Engineer: What are we working with?

Analyst: The target is a nuclease from Rhodobacterales, and the binder is a nanobody.

Target sequence: MIRAAALALCAAAPAAAQDVVCLGTAPNWSLRITGDTARLRTTREIDFDIPHRARAEGRDWPRALTLIGLRDSAVVVLDRLQCDAHPVTAHVLTQRGTTPILLTGCCEVVR
Starting nanobody: QVQLVESGGGLVQAGGSLRLSCAASGFTSPPLLAYWYRQAPGKEREWVAAITQLGSLAEYADSVKGRFTISRDNAKNTVYLQMNSLKPEDTAVYYCYVDQKPTYWGQGTQVTVSA

Structure prediction before any mutation:
């Protein structure tokens, strides 16, 4: 059973996941989300698969993504909340070694 | 197949300006993210600026905010770095980098700022 009932108000196929690119400062970081993969860049570059996605219960936003890499994991929360001049905010909960870190920044959604 | 070529570096006095270019070729679509990095002698390579594919979002290292501006022209497959109010500590090799698989770097262009 495909999850079509969760996807369409008009019976149209869901739009393919759009590319999302996020940037932040203090520290500088970037996140690129394409399909079911992501790349986080801080002082190093980490590739992830995206095995799980969720929407906030009862709403369309915010949305959460589980990112799983070889030796790293992250949770990304995307929210349609004004971020400077941009319509989407990202929060990335991850770790540097054993130290948890929370990155925050703004995103561009690309087709 | 994919190439990145930096140009526009040189010698400039403090307070001066330079405009760097990164010409990209061999891509099927404009990179989702493009960056300028720099590496000063004896230091690690550091982030200078990044810009998203549509150019709607750009971020800068604190040391260059207000002085440097990253931009791009997707019709020309070119990313720019306008560097104003240059300081001796901006002296470095500047590299273009794009976030794509595989990862691509340019050869770098030297910027030297004299007191």
């Amino acid at each position: 059973m495909i999850r079509a009932a969760a996807l369409a108000l008009c019976a149209a196929a869901p739009a393919a996941a759009q590319d999302v690119v996020c940037l932040g400062t203090a520290p500088n970081w970037s996140l690129r989300i394409t399909g079911d993969t992501a790349r986080l860049r801080t002082t190093r570059e980490i590739d992830f698969d995206i095995p799980h996605r969720a929407r906030a219960e009862g709403r369309d936003w915010p949305r959460a993504l589980t990112l799983i890499g070889l030796r790293d994991s992250a949770v990304v929360v995307l929210d349609r909340l004004q971020c400077d001049a941009h319509p989407v905010t990202a929060h990335v909960l991850t770790q540097r070694g054993t130290t948890p870190i929370l990155l925050t920044g703004c995103c561009e959604v690309v087709r | 197949q994919v190439q990145l070529v930096e140009s526009g570096g040189g010698l400039v006095q403090a307070g001066g300006s330079l405009r760097l270019s990164c010409a990209a070729s061999g891509f099927t679509s404009p990179p989702l993210l493009a960056y300028w990095y720099r590496q000063a002698p004896g230091k690690e390579r550091e982030w200078v600026a990044a810009i998203t594919q549509l150019g709607s979002l750009a971020e800068y290292a604190d040391s260059v905010k207000g002085r440097f501006t990253i931009s791009r022209d997707n019709a020309k497959n070119t990313v720019y770095l306008q560097m104003n109010s240059l300081k001796p500590e901006d002296t470095a090799v500047y590299y273009c980098y794009v976030d794509q698989k595989p990862t691509y770097w340019g050869q770098g262009t030297q910027v030297t700022v004299s007191a």

Everything said here about structure or binding comes from computer prediction; nothing has been measured.

Engineer: Round 1 is Leu54 to Gln, in CDR2, counting residues sequentially along each chain. What does it do?

Analyst: No predicted change in binding, so the starting design remains the current lead. Leu54 makes a backbone hydrogen bond to the target's Glu108, on a strand, and its side chain rests against the same residue. Gln54 does both as well. Swapping a greasy side chain for a polar one probably matters little while those contacts persist.

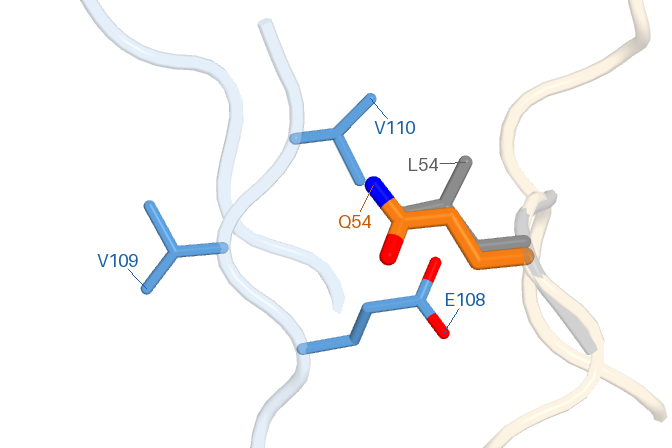
Close-up of Leu54 to Gln, with the old side chain in gray, the new one in orange and the target's Glu108, Val109 and Val110 in blue. In every panel, a dashed line is a polar contact in that particular model; only those that persist from model to model count as bonds in the text.

Engineer: Round 2 pairs Glu59 to Asp, in CDR2, with Tyr97 to Lys, in CDR3. How does the pair fare?

Analyst: It is predicted to impair binding, and neither substitution is kept. Glu59 touches the target's Leu23 and Thr25; the shorter Asp59 reaches only Thr25. Tyr97 hydrogen-bonds to Arg41 and Glu45 and lies against Arg41, whereas Lys97 keeps only Glu45, through a salt bridge. The binder's Tyr37 also loses its hydrogen bond to Arg41. A positive lysine is probably a poor neighbor for Arg41, but the pair doesn't show which substitution costs more.

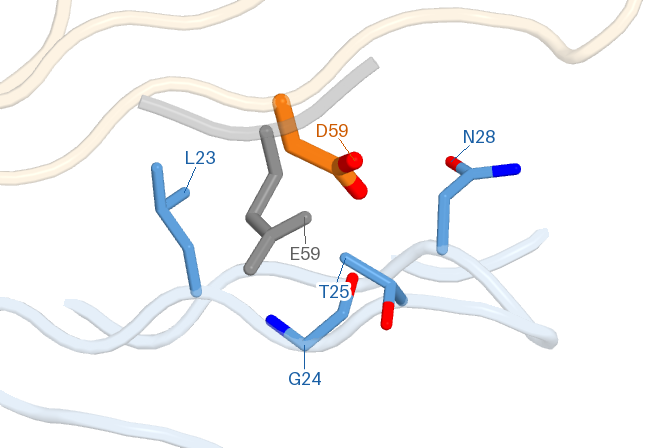
Close-up of Glu59 to Asp beside the target's Leu23, Gly24, Thr25 and Asn28.

Engineer: Round 3 keeps the charge and changes the shape: Lys101 to Arg, in CDR3. What is the outcome?

Analyst: The prediction is a tie, and the current lead stays as it was. Lys101 lies against the target's Arg39, a residue of the same charge. Arg101 has no lasting contact with the target. Losing a contact between two positive side chains may cost little, which would fit the tie.

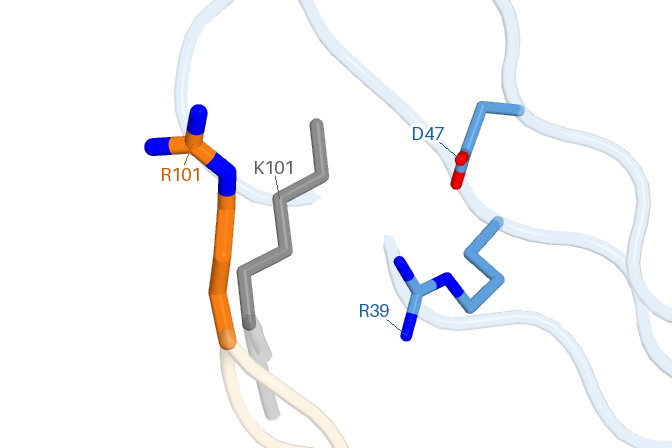
Close-up of Lys101 to Arg near the target's Arg39 and Asp47.

Engineer: In round 4, Leu57 to Lys places a charge in CDR2. What follows?

Analyst: A large predicted loss, so Leu57 stays. It sits against the target's Leu23, His86, Cys106 and Cys107, a mostly greasy surface. With Lys57 the model no longer settles on a reliable arrangement, so its new contacts can't be read. The likely reason is that a positive charge is costly to bury there.

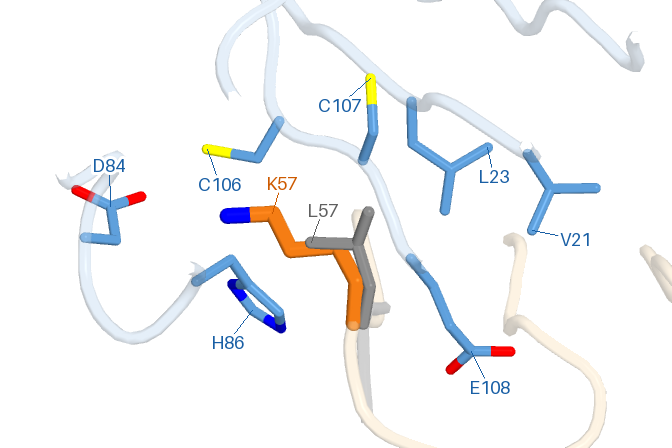
Close-up of Leu57 to Lys, the variant laid onto the earlier design's pose, with the target's Val21, Leu23, Asp84, His86, Cys106, Cys107 and Glu108.

Engineer: Round 5 is Tyr35 to Phe, in CDR1, which removes a single hydroxyl. Does that matter?

Analyst: Yes, it is expected to be a stronger binder, and Phe35 is carried forward in the new current lead. Tyr35 hydrogen-bonds to the target's Ser30 and lies against Ser30 and Arg41, both on strands. Phe35 gives up the hydrogen bond but keeps both neighbors. Perhaps the hydroxyl costs more to strip of water than its bond returns.

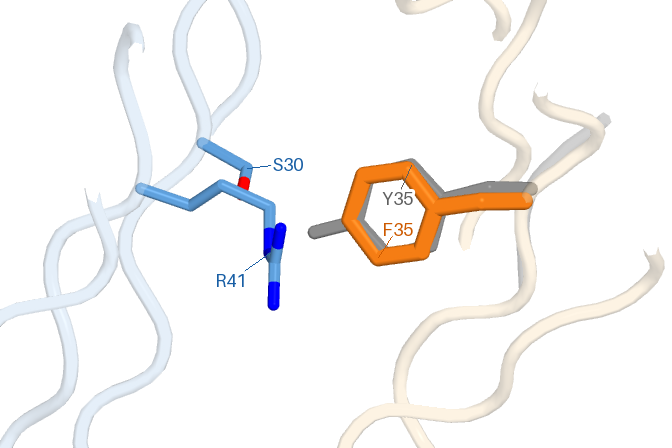
Close-up of Tyr35 to Phe against the target's Ser30 and Arg41.

Engineer: Round 6 tries Ala58 to Pro, late in CDR2. Where does it land?

Analyst: It is predicted to weaken binding, so Ala58 remains. Ala58 only grazes the target's Leu23, and Pro58 makes no lasting contact. So small a loss explains little by itself; proline's rigidity may disturb the loop around it.

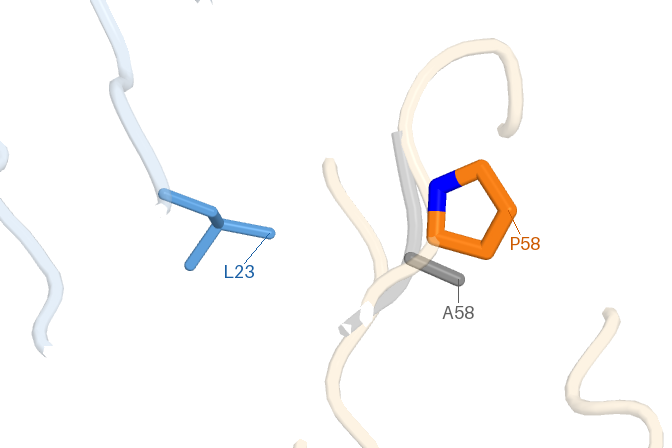
Close-up of Ala58 to Pro near the target's Leu23.

Engineer: Round 7 combines Gly55 to Tyr, in CDR2, with Tyr97 to Val, in CDR3. What is predicted?

Analyst: Binding is predicted to hold level, and the current lead is unchanged. Despite its size, Tyr55 touches the target's Glu108 as lightly as Gly55 does. Val97 loses every contact Tyr97 has with Arg41 and Glu45, and Tyr37 loses its hydrogen bond to Arg41. In exchange, the binder's Asp99 forms a salt bridge with Arg41 and Thr103 hydrogen-bonds to it. Those gains may offset the losses.

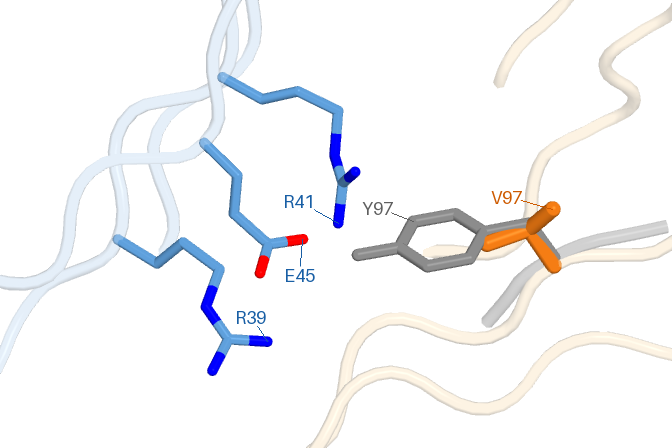
Close-up of Tyr97 to Val near the target's Arg39, Arg41 and Glu45.

Engineer: Round 8 joins Leu57 to Met with Tyr97 to Phe. How does this pair do?

Analyst: A predicted loss; both original residues stay. Met57 touches the same target residues as Leu57: His86, Cys106, Cys107 and Glu108. Phe97 still lies against Arg41 but lacks Tyr97's hydrogen bonds to Arg41 and Glu45. That might contribute, yet Val97 lost the same bonds in round 7 without a predicted penalty. Asp99 even gains a salt bridge with Arg41, so the contacts leave this result largely unexplained.

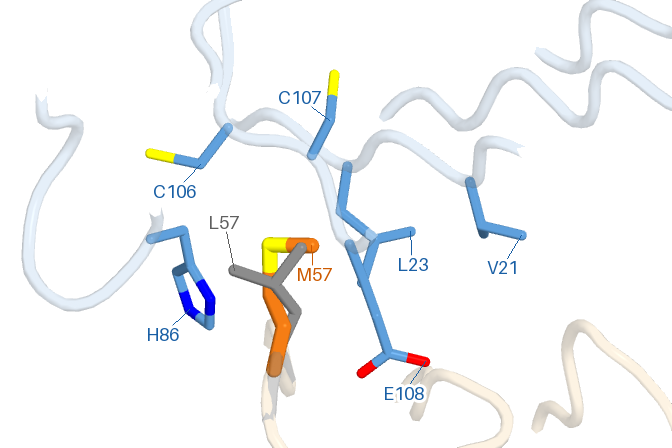
Close-up of Leu57 to Met among the target's Val21, Leu23, His86, Cys106, Cys107 and Glu108.

Engineer: Round 9 brings two ring-bearing side chains, Thr52 to His in CDR2 and Tyr97 to Trp in CDR3. What happens?

Analyst: The pair is expected to be a much weaker binder and is dropped. Thr52 touches the target's Val21, Leu23 and Glu108 and hydrogen-bonds to Glu108, while Tyr97 engages Arg41 and Glu45. The model finds no dependable placement for the variant, so neither new side chain can be read. Both are bulkier than what they replace, which may be the trouble, but the blame can't be divided.

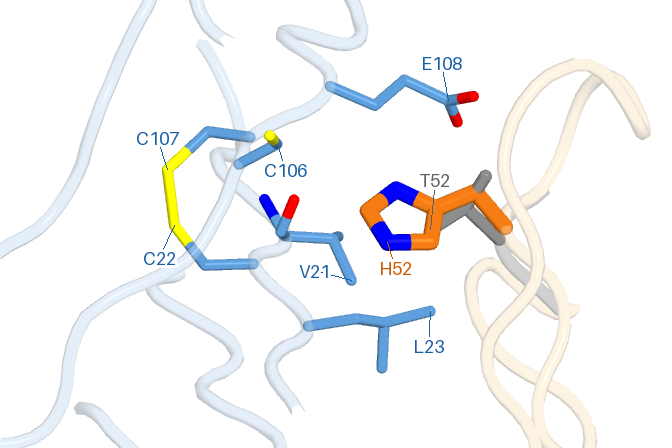
Close-up of Thr52 to His, the variant laid onto the earlier design's pose, with the target's Val21, Cys22, Leu23, Cys106, Cys107 and Glu108.

Engineer: Round 10 changes neighbors in CDR1: Leu32 to Met and Leu33 to Tyr. What is the verdict?

Analyst: Binding is predicted to be strongly impaired, so both leucines stay. Leu32 sits against the target's Asp19, Val21, Arg32 and Val110, and Leu33 against Val21 and Leu23. The variant has no trustworthy modelled arrangement. Tyr33 is the larger change in size and polarity and so the likelier problem, though this round can't separate the two.

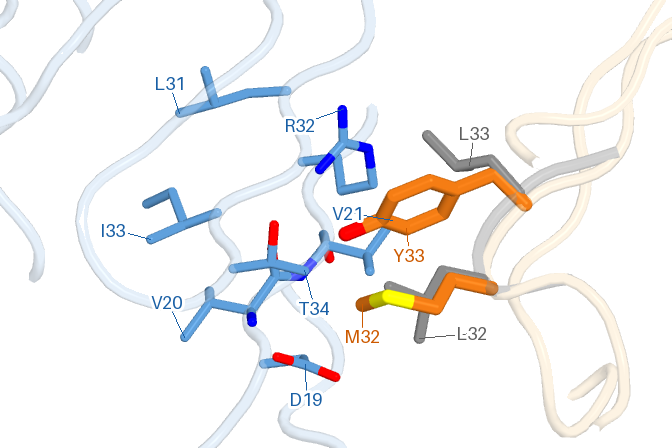
Close-up of Leu32 to Met and Leu33 to Tyr, the variant laid onto the earlier design's pose, with the target's Asp19, Val20, Val21, Leu31, Arg32, Ile33 and Thr34.

Engineer: Round 11 puts a negative charge in CDR1 with Phe35 to Glu, alongside Thr52 to Phe in CDR2. What comes of it?

Analyst: A large predicted loss, and neither is kept. Glu35 does form a salt bridge with the target's Arg41, but it no longer touches Ser30. Phe52 keeps Val21, Leu23 and Glu108 and adds His86, but loses Thr52's hydrogen bond to Glu108. Nearby, Ser56 loses backbone hydrogen bonds to His86 and Glu108. Phe52's bulk may be displacing that part of CDR2, though the pair leaves each share uncertain.

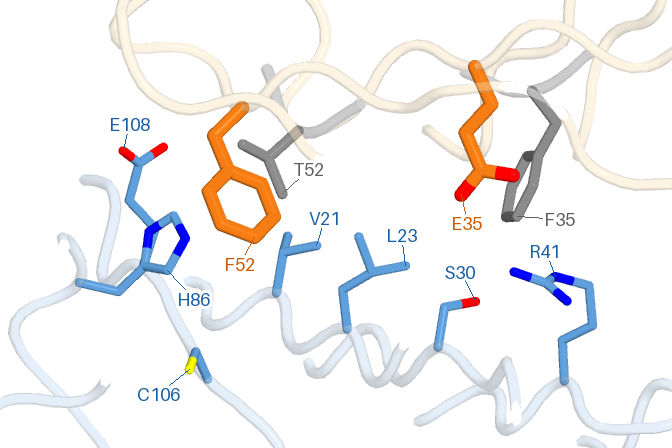
Close-up of Phe35 to Glu and Thr52 to Phe with the target's Val21, Leu23, Ser30, Arg41, His86, Cys106 and Glu108.

Engineer: Round 12 takes Leu33 to Tyr by itself. What does that show?

Analyst: Alone, it is predicted to weaken binding greatly, and Leu33 stays. The model again finds no reliable placement, so Leu33's contacts with Val21 and Leu23 have no readable replacement. A larger, more polar side chain probably doesn't suit that spot. This substitution is enough to account for round 10, leaving Met32 unjudged.

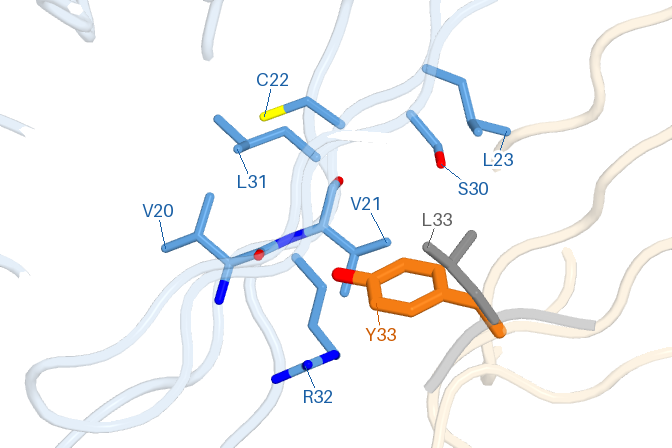
Close-up of Leu33 to Tyr, the variant laid onto the earlier design's pose, with the target's Val20, Val21, Cys22, Leu23, Ser30, Leu31 and Arg32.

Engineer: Round 13 returns to Leu54 to Gln, now with Phe35 in place. Is the answer different?

Analyst: No, the two are again predicted to bind about equally well, and Leu54 stays for now. Gln54 repeats both of Leu54's contacts with Glu108. The neighboring Gln53 loses its touch on the target's Val110, apparently at little cost.

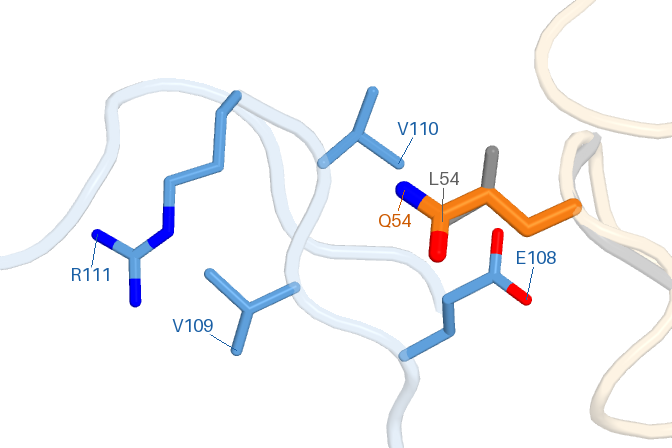
Close-up of Leu54 to Gln near the target's Glu108, Val109, Val110 and Arg111.

Engineer: Round 14 joins Leu33 to Asn, in CDR1, with Tyr97 to Met, in CDR3. And the result?

Analyst: It is expected to be a far weaker binder, so the current lead stands. No dependable arrangement emerges, and new contacts can't be read. Polar Asn33 is probably a poor match for Val21 and Leu23, the greasy residues Leu33 touches. Met97 can't be assessed separately.

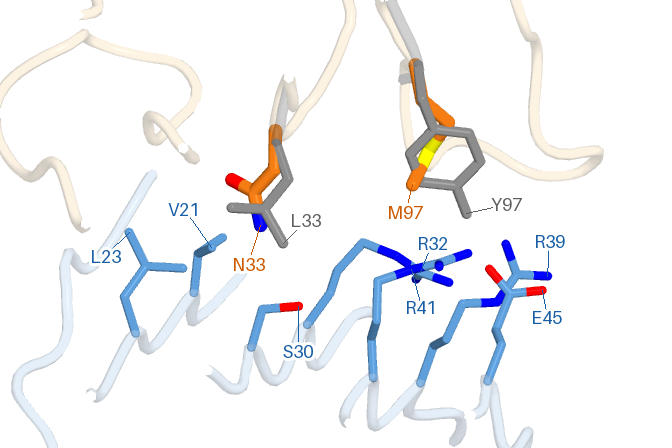
Close-up of Leu33 to Asn and Tyr97 to Met, the variant laid onto the earlier design's pose, with the target's Val21, Leu23, Ser30, Arg32, Arg39, Arg41 and Glu45.

Engineer: Both substitutions in round 15 are greasy: Leu33 to Phe in CDR1 and Gln53 to Leu in CDR2. How do they fare?

Analyst: Another large predicted loss, and both are set aside. Leu33 touches Val21 and Leu23; Gln53 makes a backbone hydrogen bond to Glu108 and touches Val110. The variant's placement is too uncertain to compare. Phe33 is greasy but larger than leucine, so size may be the obstacle, while Leu53's part remains unknown.

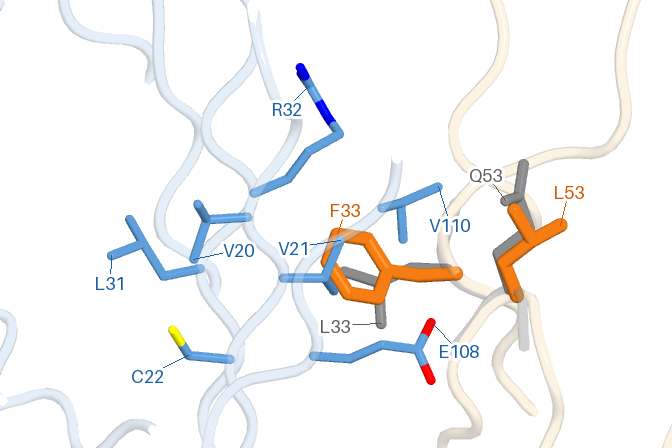
Close-up of Leu33 to Phe and Gln53 to Leu, the variant laid onto the earlier design's pose, with the target's Val20, Val21, Cys22, Leu31, Arg32, Glu108 and Val110.

Engineer: Round 16 changes adjacent CDR2 residues, Gln53 to Val and Leu54 to Gln. What is the effect?

Analyst: The pair is predicted to improve binding, and Val53 and Gln54 both join the current lead. Val53 keeps the contact with Val110 but loses Gln53's backbone hydrogen bond to Glu108. Gln54 keeps its contacts with Glu108, touches Val110, and its side chain hydrogen-bonds to the backbone of the target's Arg111. Those additions probably help. Gln54 alone was neutral twice, so the gain seems to need Val53, which has not been tried alone.

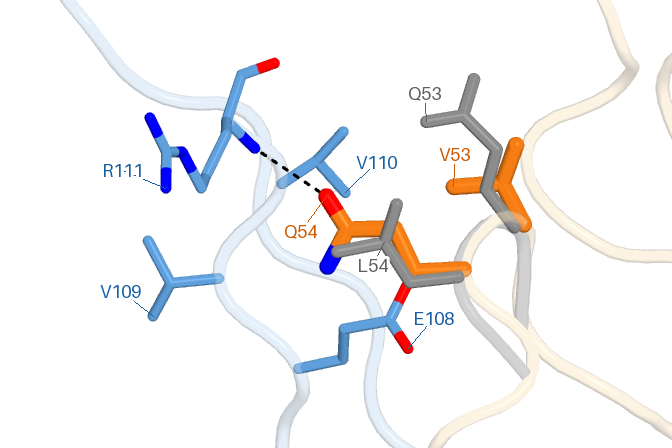
Close-up of Gln53 to Val and Leu54 to Gln with the target's Glu108, Val109, Val110 and Arg111.

Engineer: Round 17 is Leu32 to Arg, in CDR1. Does a charge work there?

Analyst: It is predicted to impair binding, so Leu32 stays. The binder's Arg32 keeps leucine's contacts with the target's Asp19, Arg32 and Val110, and adds a salt bridge with Asp19. However, it also sits against a target arginine, and that repulsion may outweigh the new attraction.

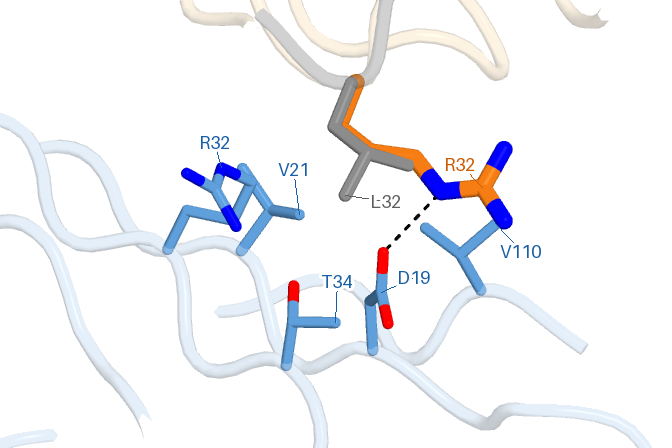
Close-up of the binder's Leu32 to Arg with the target's Asp19, Val21, Arg32, Thr34 and Val110.

Engineer: Round 18 pairs Leu57 to Met again, this time with Tyr97 to Gln. What is predicted now?

Analyst: Roughly equal binding, so the current lead keeps Leu57 and Tyr97. Met57 holds all of Leu57's contacts and adds Cys22 and Glu108. Gln97 retains the hydrogen bond to Arg41 but not the one to Glu45. Meanwhile, Gln54 loses its hydrogen bonds to Glu108 and Arg111. These gains and losses may roughly cancel.

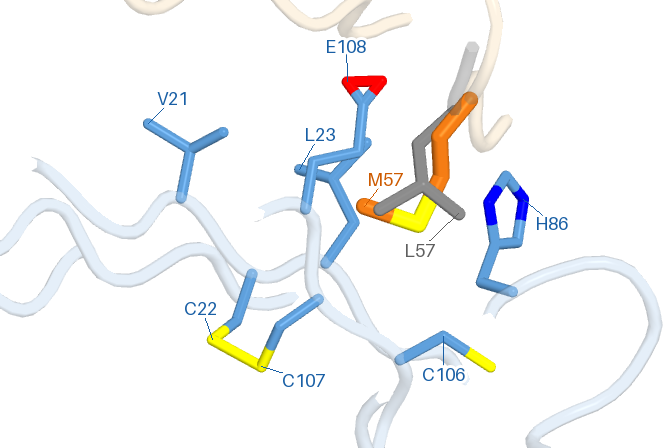
Close-up of Leu57 to Met with the target's Val21, Cys22, Leu23, His86, Cys106, Cys107 and Glu108.

Engineer: Round 19 joins Gly55 to Ala, in CDR2, with Pro102 to Arg, in CDR3. What is the outcome?

Analyst: A predicted gain, and Ala55 and Arg102 are carried into the lead. Neither explains it directly: Ala55 brushes Glu108 just as Gly55 does, and position 102 has no lasting contact before or after. Elsewhere, Tyr37 and Thr103 now touch Arg41 and Arg39, while Leu33 loses Leu23 and Ser56 loses a side-chain hydrogen bond to His86. Asp99 also moves away from the like-charged Glu45, which may help. The credit can't be divided.

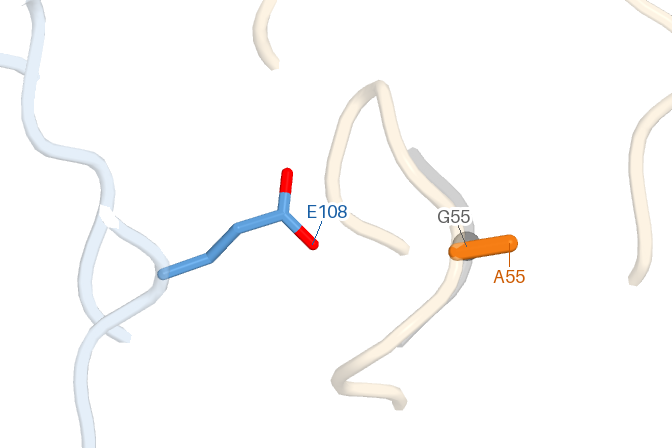
Close-up of Gly55 to Ala near the target's Glu108.

Engineer: Which design finishes as the overall best?

Analyst: The round 19 design, which is predicted to bind far more strongly than the start. It carries Tyr35 to Phe, Gln53 to Val, Leu54 to Gln, Gly55 to Ala and Pro102 to Arg.

Final nanobody: QVQLVESGGGLVQAGGSLRLSCAASGFTSPPLLAFWYRQAPGKEREWVAAITVQASLAEYADSVKGRFTISRDNAKNTVYLQMNSLKPEDTAVYYCYVDQKRTYWGQGTQVTVSA

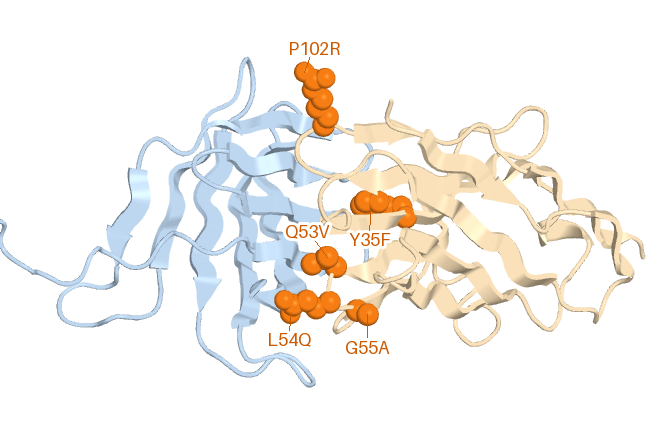
The whole final complex, target in pale blue and binder in pale orange, with the side chains that differ from the start as orange spheres.

Engineer: So what does this target want from a binder?

Analyst: The predictions favor greasy side chains of the right size against its greasy strands. Leu33 is the strictest position: Tyr fails alone, and Asn and Phe fail in pairs. Leu57 should stay uncharged and greasy; Met is tolerated in one pair but not another. Leu32 is better left without a positive charge, even with Asp19 in reach.

At position 35, a flat aromatic without a hydroxyl is favored beside Ser30 and Arg41. Around Glu108, the predictions favor keeping the small, hydrogen-bonding Thr52, since both bulkier replacements fail, though only in pairs. Val53 with Gln54 suits the neighboring Val110 and Arg111, and proline at 58 is best avoided.

Facing Arg39, Arg41 and Glu45, Tyr97 is a sound default. No replacement improves on it, yet Val and Gln are tolerated in pairs, so its hydrogen bonds don't look essential. Asp99 suits the arginine-rich surface by charge, though it was never varied. Finally, Ala55 and Arg102 are worth keeping together, with the reason for their benefit still open.